# Fitting a nanobody to a ribonuclease P protein

How does a binder grip a surface where oily side chains lie among charged ones? This site on the ribonuclease P protein component from an Opitutae bacterium mixes isoleucine, proline and methionine with lysine, arginine and acidic residues, across loops and helical structure. Covering nonpolar groups is generally favorable, but stripping water from a charge is costly unless a partner takes its place.

The target sequence is: MRLRKSWEFKSVKKKGVKHMGSNFWLQIAFDNEDKQIPKLGIITSRRFGNAVNRNKSKRLIREIFRKNIKSFPMGSKSVFIPKPKMLLKSFKSIEREILAAVSNTISK

The starting nanobody (VHH) is: QVQLVESGGGLVQAGGSLRLSCAASGFTDPIAYAAWYRQAPGKEREWVAAIKWDTGEAKYADSVKGRFTISRDNAKNTVYLQMNSLKPEDTAVYYCYVVSYDEYWGQGTQVTVSA

Co-folded model of the target and the binder:
Amino acid sequence: MRLRKSWEFKSVKKKGVKHMGSNFWLQIAFDNEDKQIPKLGIITSRRFGNAVNRNKSKRLIREIFRKNIKSFPMGSKSVFIPKPKMLLKSFKSIEREILAAVSNTISK
Amino acid sequence: QVQLVESGGGLVQAGGSLRLSCAASGFTDPIAYAAWYRQAPGKEREWVAAIKWDTGEAKYADSVKGRFTISRDNAKNTVYLQMNSLKPEDTAVYYCYVVSYDEYWGQGTQVTVSA
Repeated sequence: MRLRKSWEFKSVKKKGVKHMGSNFWLQIAFDNEDKQIPKLGIITSRRFGNAVNRNKSKRLIREIFRKNIKSFPMGSKSVFIPKPKMLLKSFKSIEREILAAVSNTISK
Repeated sequence: QVQLVESGGGLVQAGGSLRLSCAASGFTDPIAYAAWYRQAPGKEREWVAAIKWDTGEAKYADSVKGRFTISRDNAKNTVYLQMNSLKPEDTAVYYCYVVSYDEYWGQGTQVTVSA
């Protein structure tokens, strides 16, 4: 369920549809030849904050993804770049924003 | 506890058919996706087919399209792979993969296709 290799992240950056949210950036790419189970990538930088907060943001997004994986399209590769202010919001608020972003990308 | 029990593998002649089953039990969250992967000796594990549990939408690797069919039975929490027109190249260990909140792998079942 997770993107692991550098080339996977680069592929999504190159091919993905971008979505700018208030609490995160999102890029979603589809592989027309191999429509596997949805996969998740998360990019945080030292500019985000300390390691504790970077790990908290990753855990939040992973939990939302796991809980809502049926809402992510088959063959999708979703890369999230969280903004620090995301940690000031409730789980439900971020969950709602993520699902709306995914839905908007699909309906295009 | 979550269990995946695979069955239906075996030895078959080229052109023949097999049906693989993967019975899933012990899940506390609804199943979201199921898939079949395979691994031939000395090769990397490759994706074969996947199904979205709620809709039944299915997708296939190009190498198996038109020959293999993935399906599921909601009542039995079981995913199937119907394999027709089997070729020696289909010889591999086939793995069930099921996703709910977490992801789970079966132990694998051997499929051997002789000429």

Residues are numbered sequentially along each chain, not by an antibody scheme. All structures and outcomes here are computed predictions, with no binding measurements behind them. Each variant is built on the baseline, the best design so far, and compared with it.

## 1. T55V and Y101G

The binder's Thr55 in CDR2 has no steady target contact, while Tyr101 in CDR3 lies against the target's Arg66 and Lys67. What happens when they become valine and glycine?

The pair is predicted to destabilize the complex, so the baseline stays. No reliable pose emerges. Glycine may cost packing and loosen the loop, but its effect cannot be separated from valine's.

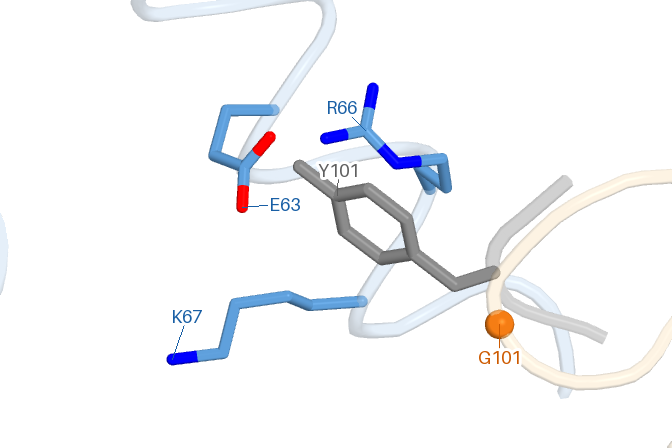
Y101G beside target Glu63, Arg66 and Lys67, with the old side chain gray, the new residue orange and the target's residues blue. Each close-up shows one of several predicted models, with close polar atoms joined by dashes; the discussion ignores those that don't recur across predictions.

## 2. Y33L and K59R

In CDR1, Tyr33 nestles among the target's Ile37, Pro38, Ile69 and Met74 and hydrogen-bonds to its Phe72 backbone. Lys59 in CDR2 also touches Met74. Can leucine and arginine do these jobs?

Strong destabilization is predicted, with no trustworthy pose, and both changes are dropped. Leucine may fill the nonpolar patch less well than a flat ring, though the bulkier arginine could also contribute.

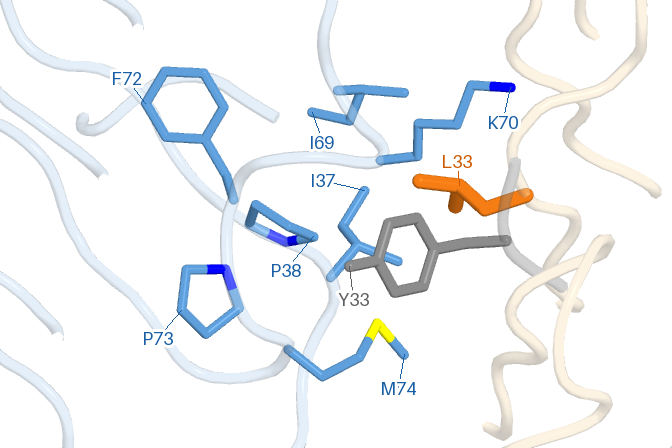
Y33L among target residues including Ile37, Pro38, Ile69 and Met74.

## 3. Y101D and E103D

The binder's Tyr101 rests on the target's positively charged Arg66 and Lys67, and its CDR3 neighbor Glu103 grazes target Met1. How does aspartate fare at both positions?

This variant is predicted to destabilize the complex and is set aside. Its placement is uncertain, so no new salt bridge can be claimed. Opposite charges nearby may not repay the cost of dehydrating a short carboxylate.

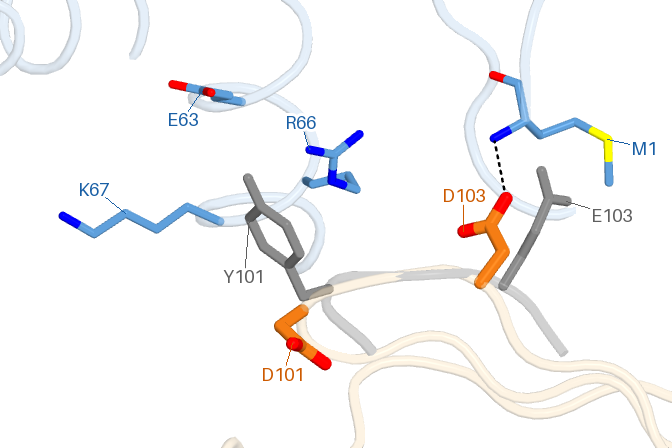
Y101D and E103D with target Met1, Glu63, Arg66 and Lys67.

## 4. S100E and Y101W

Ser100 in CDR3 brushes the target's Arg66 and Ile69, beside the binder's Tyr101 on target Arg66 and Lys67. What do an acid and a larger ring bring?

Together they are predicted to destabilize the complex severely, and neither is kept. Without a dependable pose, an awkward charge and an oversized ring both remain possible causes.

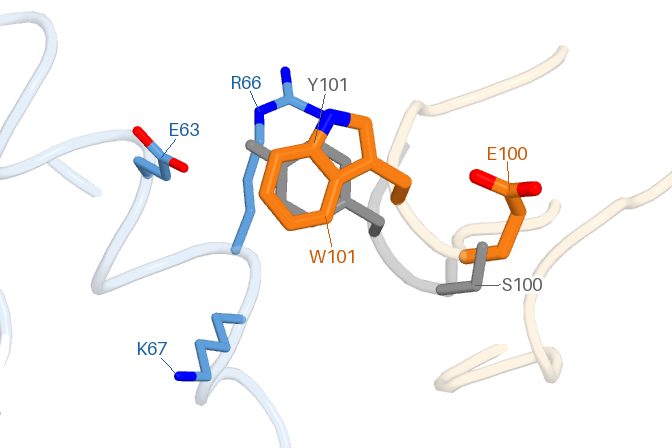
S100E and Y101W near target Glu63, Arg66 and Lys67.

## 5. D54R and D102Q

Asp54 in CDR2 just reaches target Lys70, and Asp102 in CDR3 just reaches target Arg66. What if the first turns positive and the second neutral?

The prediction is a large loss of stability, with no settled pose, and the baseline stands. These changes may weaken attraction to the basic residues, with arginine adding repulsion near Lys70.

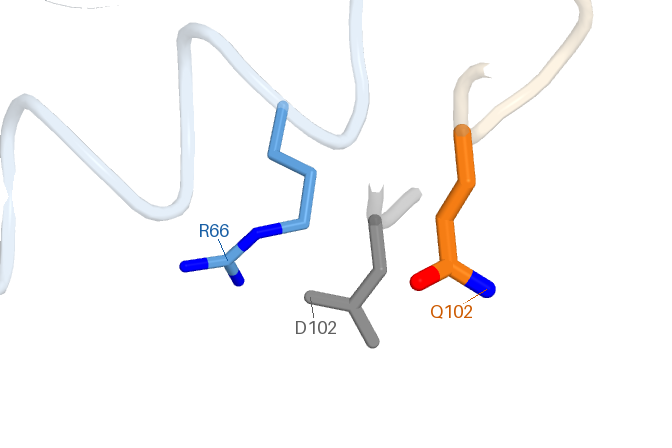
D102Q beside target Arg66.

## 6. Y33E and D54H

The binder's Tyr33 covers the nonpolar patch around target Ile37 and Ile69, while its Asp54 skims target Lys70. Do glutamate and histidine suit these surroundings?

The changes are predicted to destabilize the complex greatly and are discarded. No clear pose results. Pressing a carboxylate onto nonpolar side chains is a likely penalty, although histidine's share is unknown.

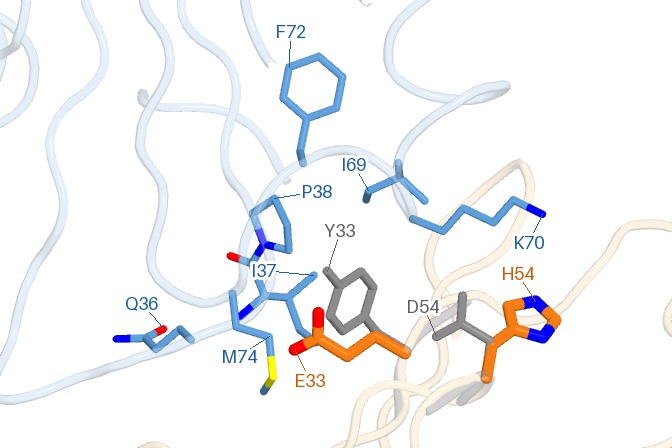
Y33E and D54H laid onto the earlier design's pose, with target residues including Ile37, Ile69, Lys70 and Met74.

## 7. S100N

The binder's Ser100 makes only glancing contact with target Arg66 and Ile69. Does trading its hydroxyl for a neutral amide matter?

It does: S100N is predicted to stabilize the complex and joins the baseline. Asn100 touches the same residues just as lightly. Elsewhere, binder Tyr101 gains packing against target Glu63, and binder Asp62 forms a salt bridge with target Lys35, although binder Lys65 also brings a like charge near that lysine. The benefit may therefore be indirect, through a small shift in how the nanobody sits.

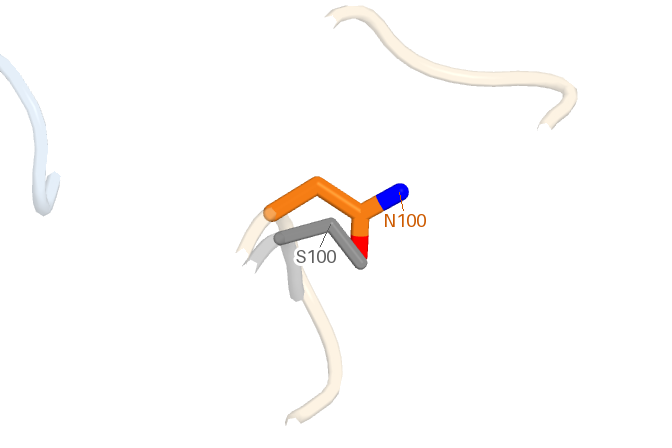
S100N, with no target residue close enough to be drawn.

## 8. N100D

The binder's new Asn100 sits at the fringe of target Arg66 and Ile69. What follows from aspartate, similar in shape but negatively charged?

Destabilization is predicted, so asparagine stays. Asp100 keeps the same faint contacts and gains no salt bridge. The contacts do not explain the loss, though an unpaired charge is a plausible cost.

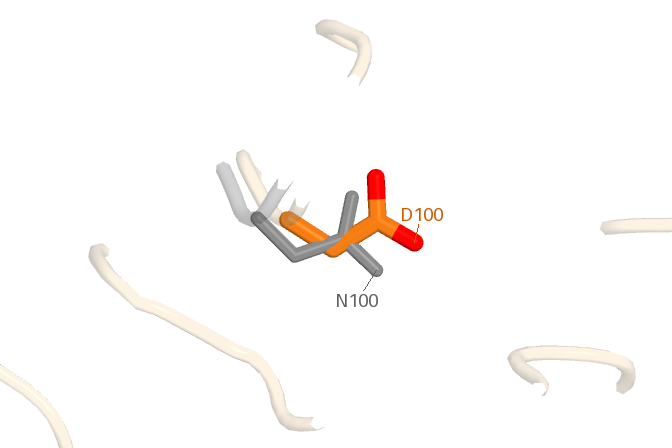
N100D, with no target residue within drawing distance.

## 9. A34V and Y101F

Ala34 in CDR1 grazes target Ile37. The binder's Tyr101 now lies against target Glu63, Arg66 and Lys67, hydrogen-bonding to Glu63 and, through its backbone, to Arg66. What comes of enlarging the alanine and removing tyrosine's hydroxyl?

Predicted stability is essentially unchanged, and the baseline is retained. Val34 has no steady target contact, while Phe101 keeps the packing and backbone bond. The lost hydrogen bond to Glu63 appears dispensable, unless the changes offset each other.

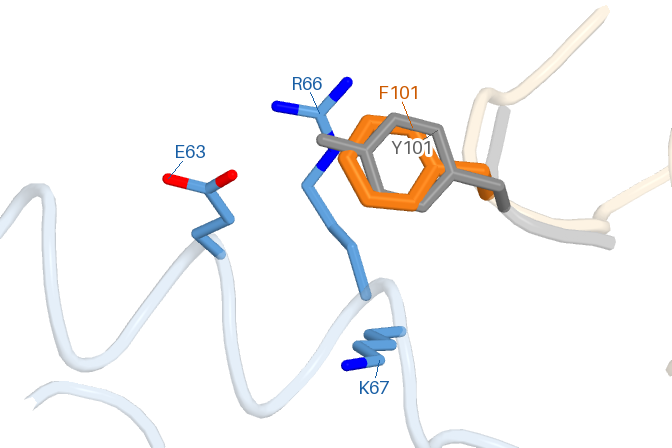
Y101F against target Glu63, Arg66 and Lys67.

## 10. Y101W

The binder's Tyr101 spans target Glu63, Arg66 and Lys67. How does tryptophan behave there with no accompanying change?

On its own, it is predicted to destabilize the complex sharply. Trp101 retains packing only with Lys67, the hydrogen bonds vanish, and binder Asp62 loses its salt bridge to target Lys35. The fused rings probably cannot settle against this helical surface as a single ring does.

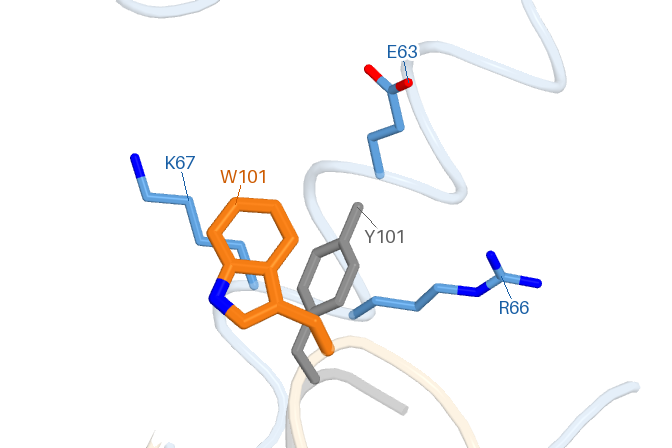
Y101W with target Glu63, Arg66 and Lys67.

## 11. Y33F and K59H

Besides covering the nonpolar patch, binder Tyr33 now hydrogen-bonds to the target backbone at Phe72 and Met74. Binder Lys59 leans on target Lys35 and Met74. What do phenylalanine and histidine make of these positions?

The pair is predicted to stabilize the complex, and both carry forward. Phe33 gives up the hydrogen bonds but keeps the patch and adds target Lys70, while His59 keeps lysine's partners. Binder Trp47 gains packing on target Asp34. The salt bridge and like-charge pairing at target Lys35 disappear, as does binder Tyr101's packing on target Glu63.

The ring at 33 seems to matter more than its hydroxyl, and a mostly neutral histidine may sit more easily beside Lys35. Neither change can claim the gain alone.

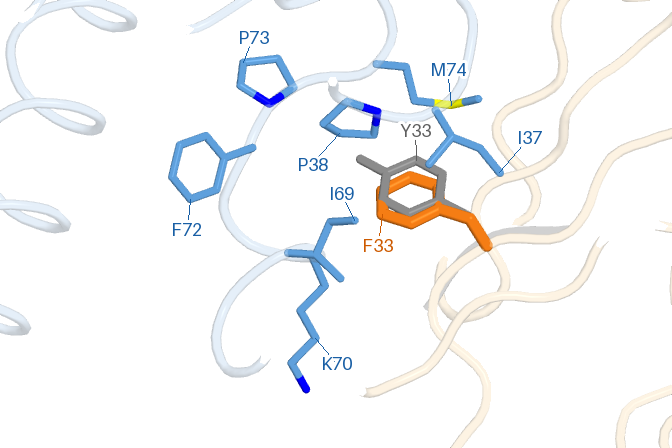
Y33F among target residues including Ile37, Pro38, Ile69, Lys70 and Met74.

## 12. I51F and K52L

In CDR2, Ile51 scarcely meets target Met74, while Lys52 donates a hydrogen bond to the backbone of target Lys70. How does a more hydrophobic pair perform?

A steep fall in stability is predicted, with no credible pose, so the variant is dropped. Leucine cannot replace lysine's hydrogen bond, and phenylalanine may disturb the nanobody's own packing. Either could account for the result.

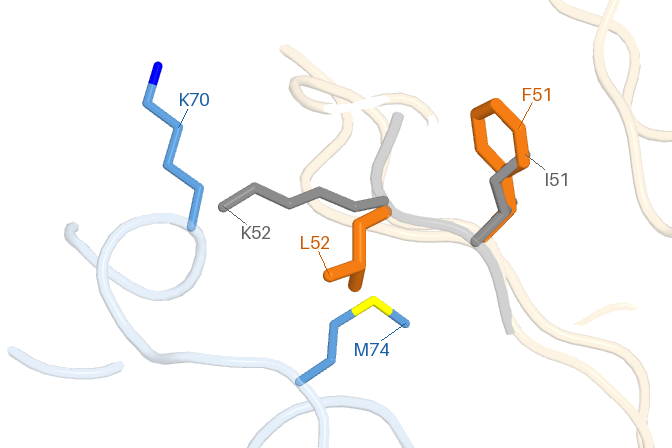
I51F and K52L laid onto the earlier design's pose, with target Lys70 and Met74.

## 13. A32M

Ala32 in CDR1 sets its methyl group against target Lys70. What does a long, flexible methionine do here?

It is predicted to destabilize the complex, and alanine remains. Met32 reaches target Ile69 as well as Lys70, so lost contact is not the explanation. Crowding, or the cost of immobilizing the longer chain, may outweigh the added packing.

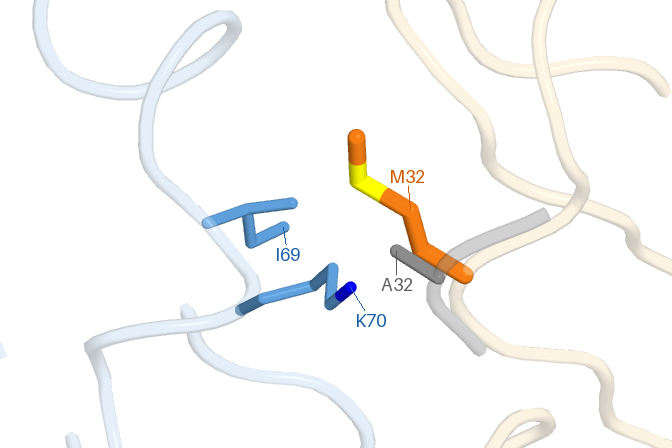
A32M beside target Ile69 and Lys70.

## 14. Y101T

In this baseline, binder Tyr101 hydrogen-bonds to target Glu63 and Arg66 and lies along Arg66 and Lys67. Can the much smaller threonine stand in?

The complex is predicted to be about as stable as before, and tyrosine is kept. Thr101 only brushes Arg66 and Lys67, which suggests that the ring contributes less than its contacts imply. This position appears to tolerate some shrinking better than growth.

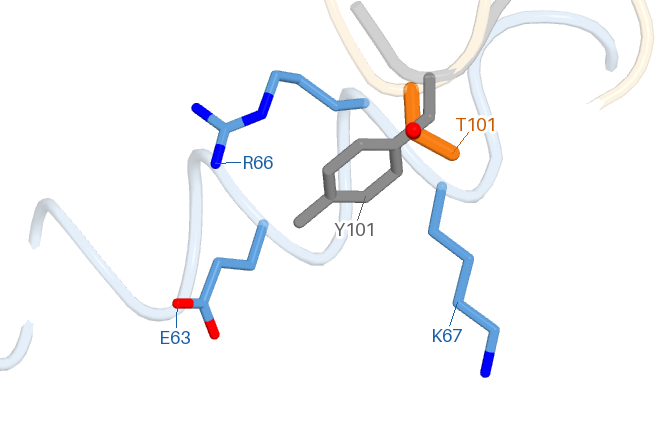
Y101T near target Glu63, Arg66 and Lys67.

## 15. E57I and H59W

Glu57 and His59 in CDR2 both rest on target Met74, and His59 also meets target Lys35. Are isoleucine and tryptophan a match for these neighbors?

They are predicted to destabilize the complex heavily and are not adopted. The pose is unresolved, but tryptophan may be too bulky here, and losing an acid may be costly near the target's lysines.

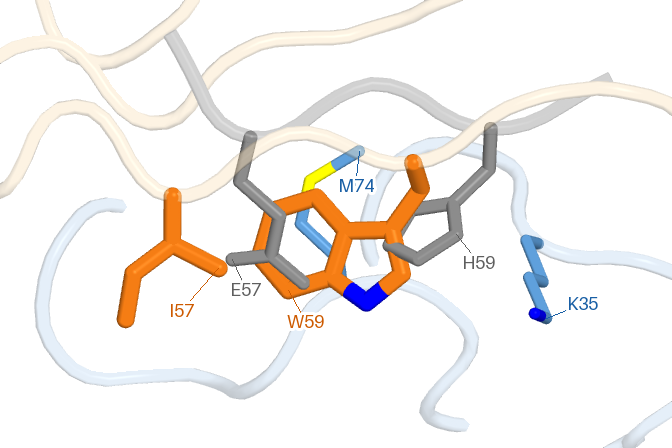
E57I and H59W with target Lys35 and Met74.

## 16. H59G and D102Y

The binder's His59 contacts target Lys35 and Met74, while its Asp102 lightly touches target Arg66. What happens when the first loses its side chain and the second becomes tyrosine?

Stabilization is predicted, making this variant the baseline. Gly59 hardly meets its old partners, and Tyr102 has no steady target contact. Instead, binder Ala50 gains packing on target Gln36, binder Glu57 forms a salt bridge with target Lys35, and binder Lys65 hydrogen-bonds to the target's Glu33 backbone. Binder Tyr37 loses a hydrogen bond to Gln36, and binder Val99 loses packing on target Ile37.

Glycine may make room for this target loop to settle differently, though the two changes are not tested separately.

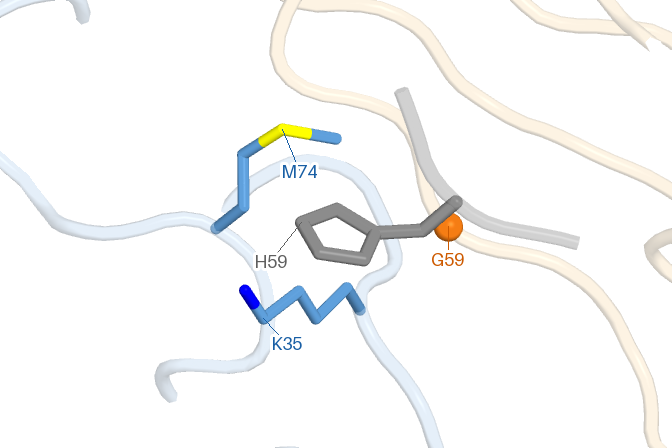
H59G beside target Lys35 and Met74.

## What this target wants from a binder

The best design overall carries Y33F, K59G, S100N and D102Y, and is predicted to form a far more stable complex than the starting nanobody.

Its sequence is: QVQLVESGGGLVQAGGSLRLSCAASGFTDPIAFAAWYRQAPGKEREWVAAIKWDTGEAGYADSVKGRFTISRDNAKNTVYLQMNSLKPEDTAVYYCYVVNYYEYWGQGTQVTVSA

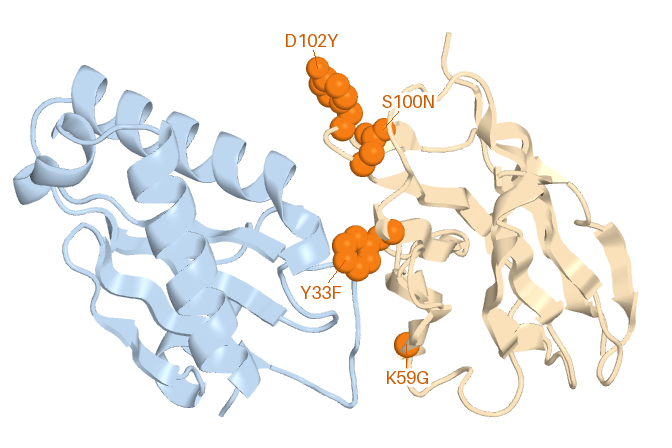
The whole final complex, with the target pale blue, the binder pale orange and side chains that differ from the start as orange spheres.

The predictions favor an aromatic ring at binder position 33, with phenylalanine covering the target's Ile37, Pro38, Ile69, Lys70 and Met74. The binder's Ala35, Tyr97 and Val99 complete the packing on those isoleucines, and a small alanine at 32 suits Lys70.

Around this center, the favored design pairs binder Lys52 with the target's Lys70 backbone and binder Glu57 with target Lys35. From the framework, Lys65 makes a salt bridge and hydrogen bond with target Glu33, and Trp47 lies along target Asp34 to Gln36. Neutral asparagine is preferred at binder position 100, and glycine at 59 is favored in combination with tyrosine at 102. Position 101 accepts tyrosine, phenylalanine or threonine.

In the binder, the predictions argue directly against tryptophan at 101, methionine at 32 and aspartate at 100. Less certainly, because the changes come in pairs, they discourage losing the ring at 33, placing glycine or aspartate at 101, putting arginine or histidine at 54, and loading CDR2 with large hydrophobic side chains.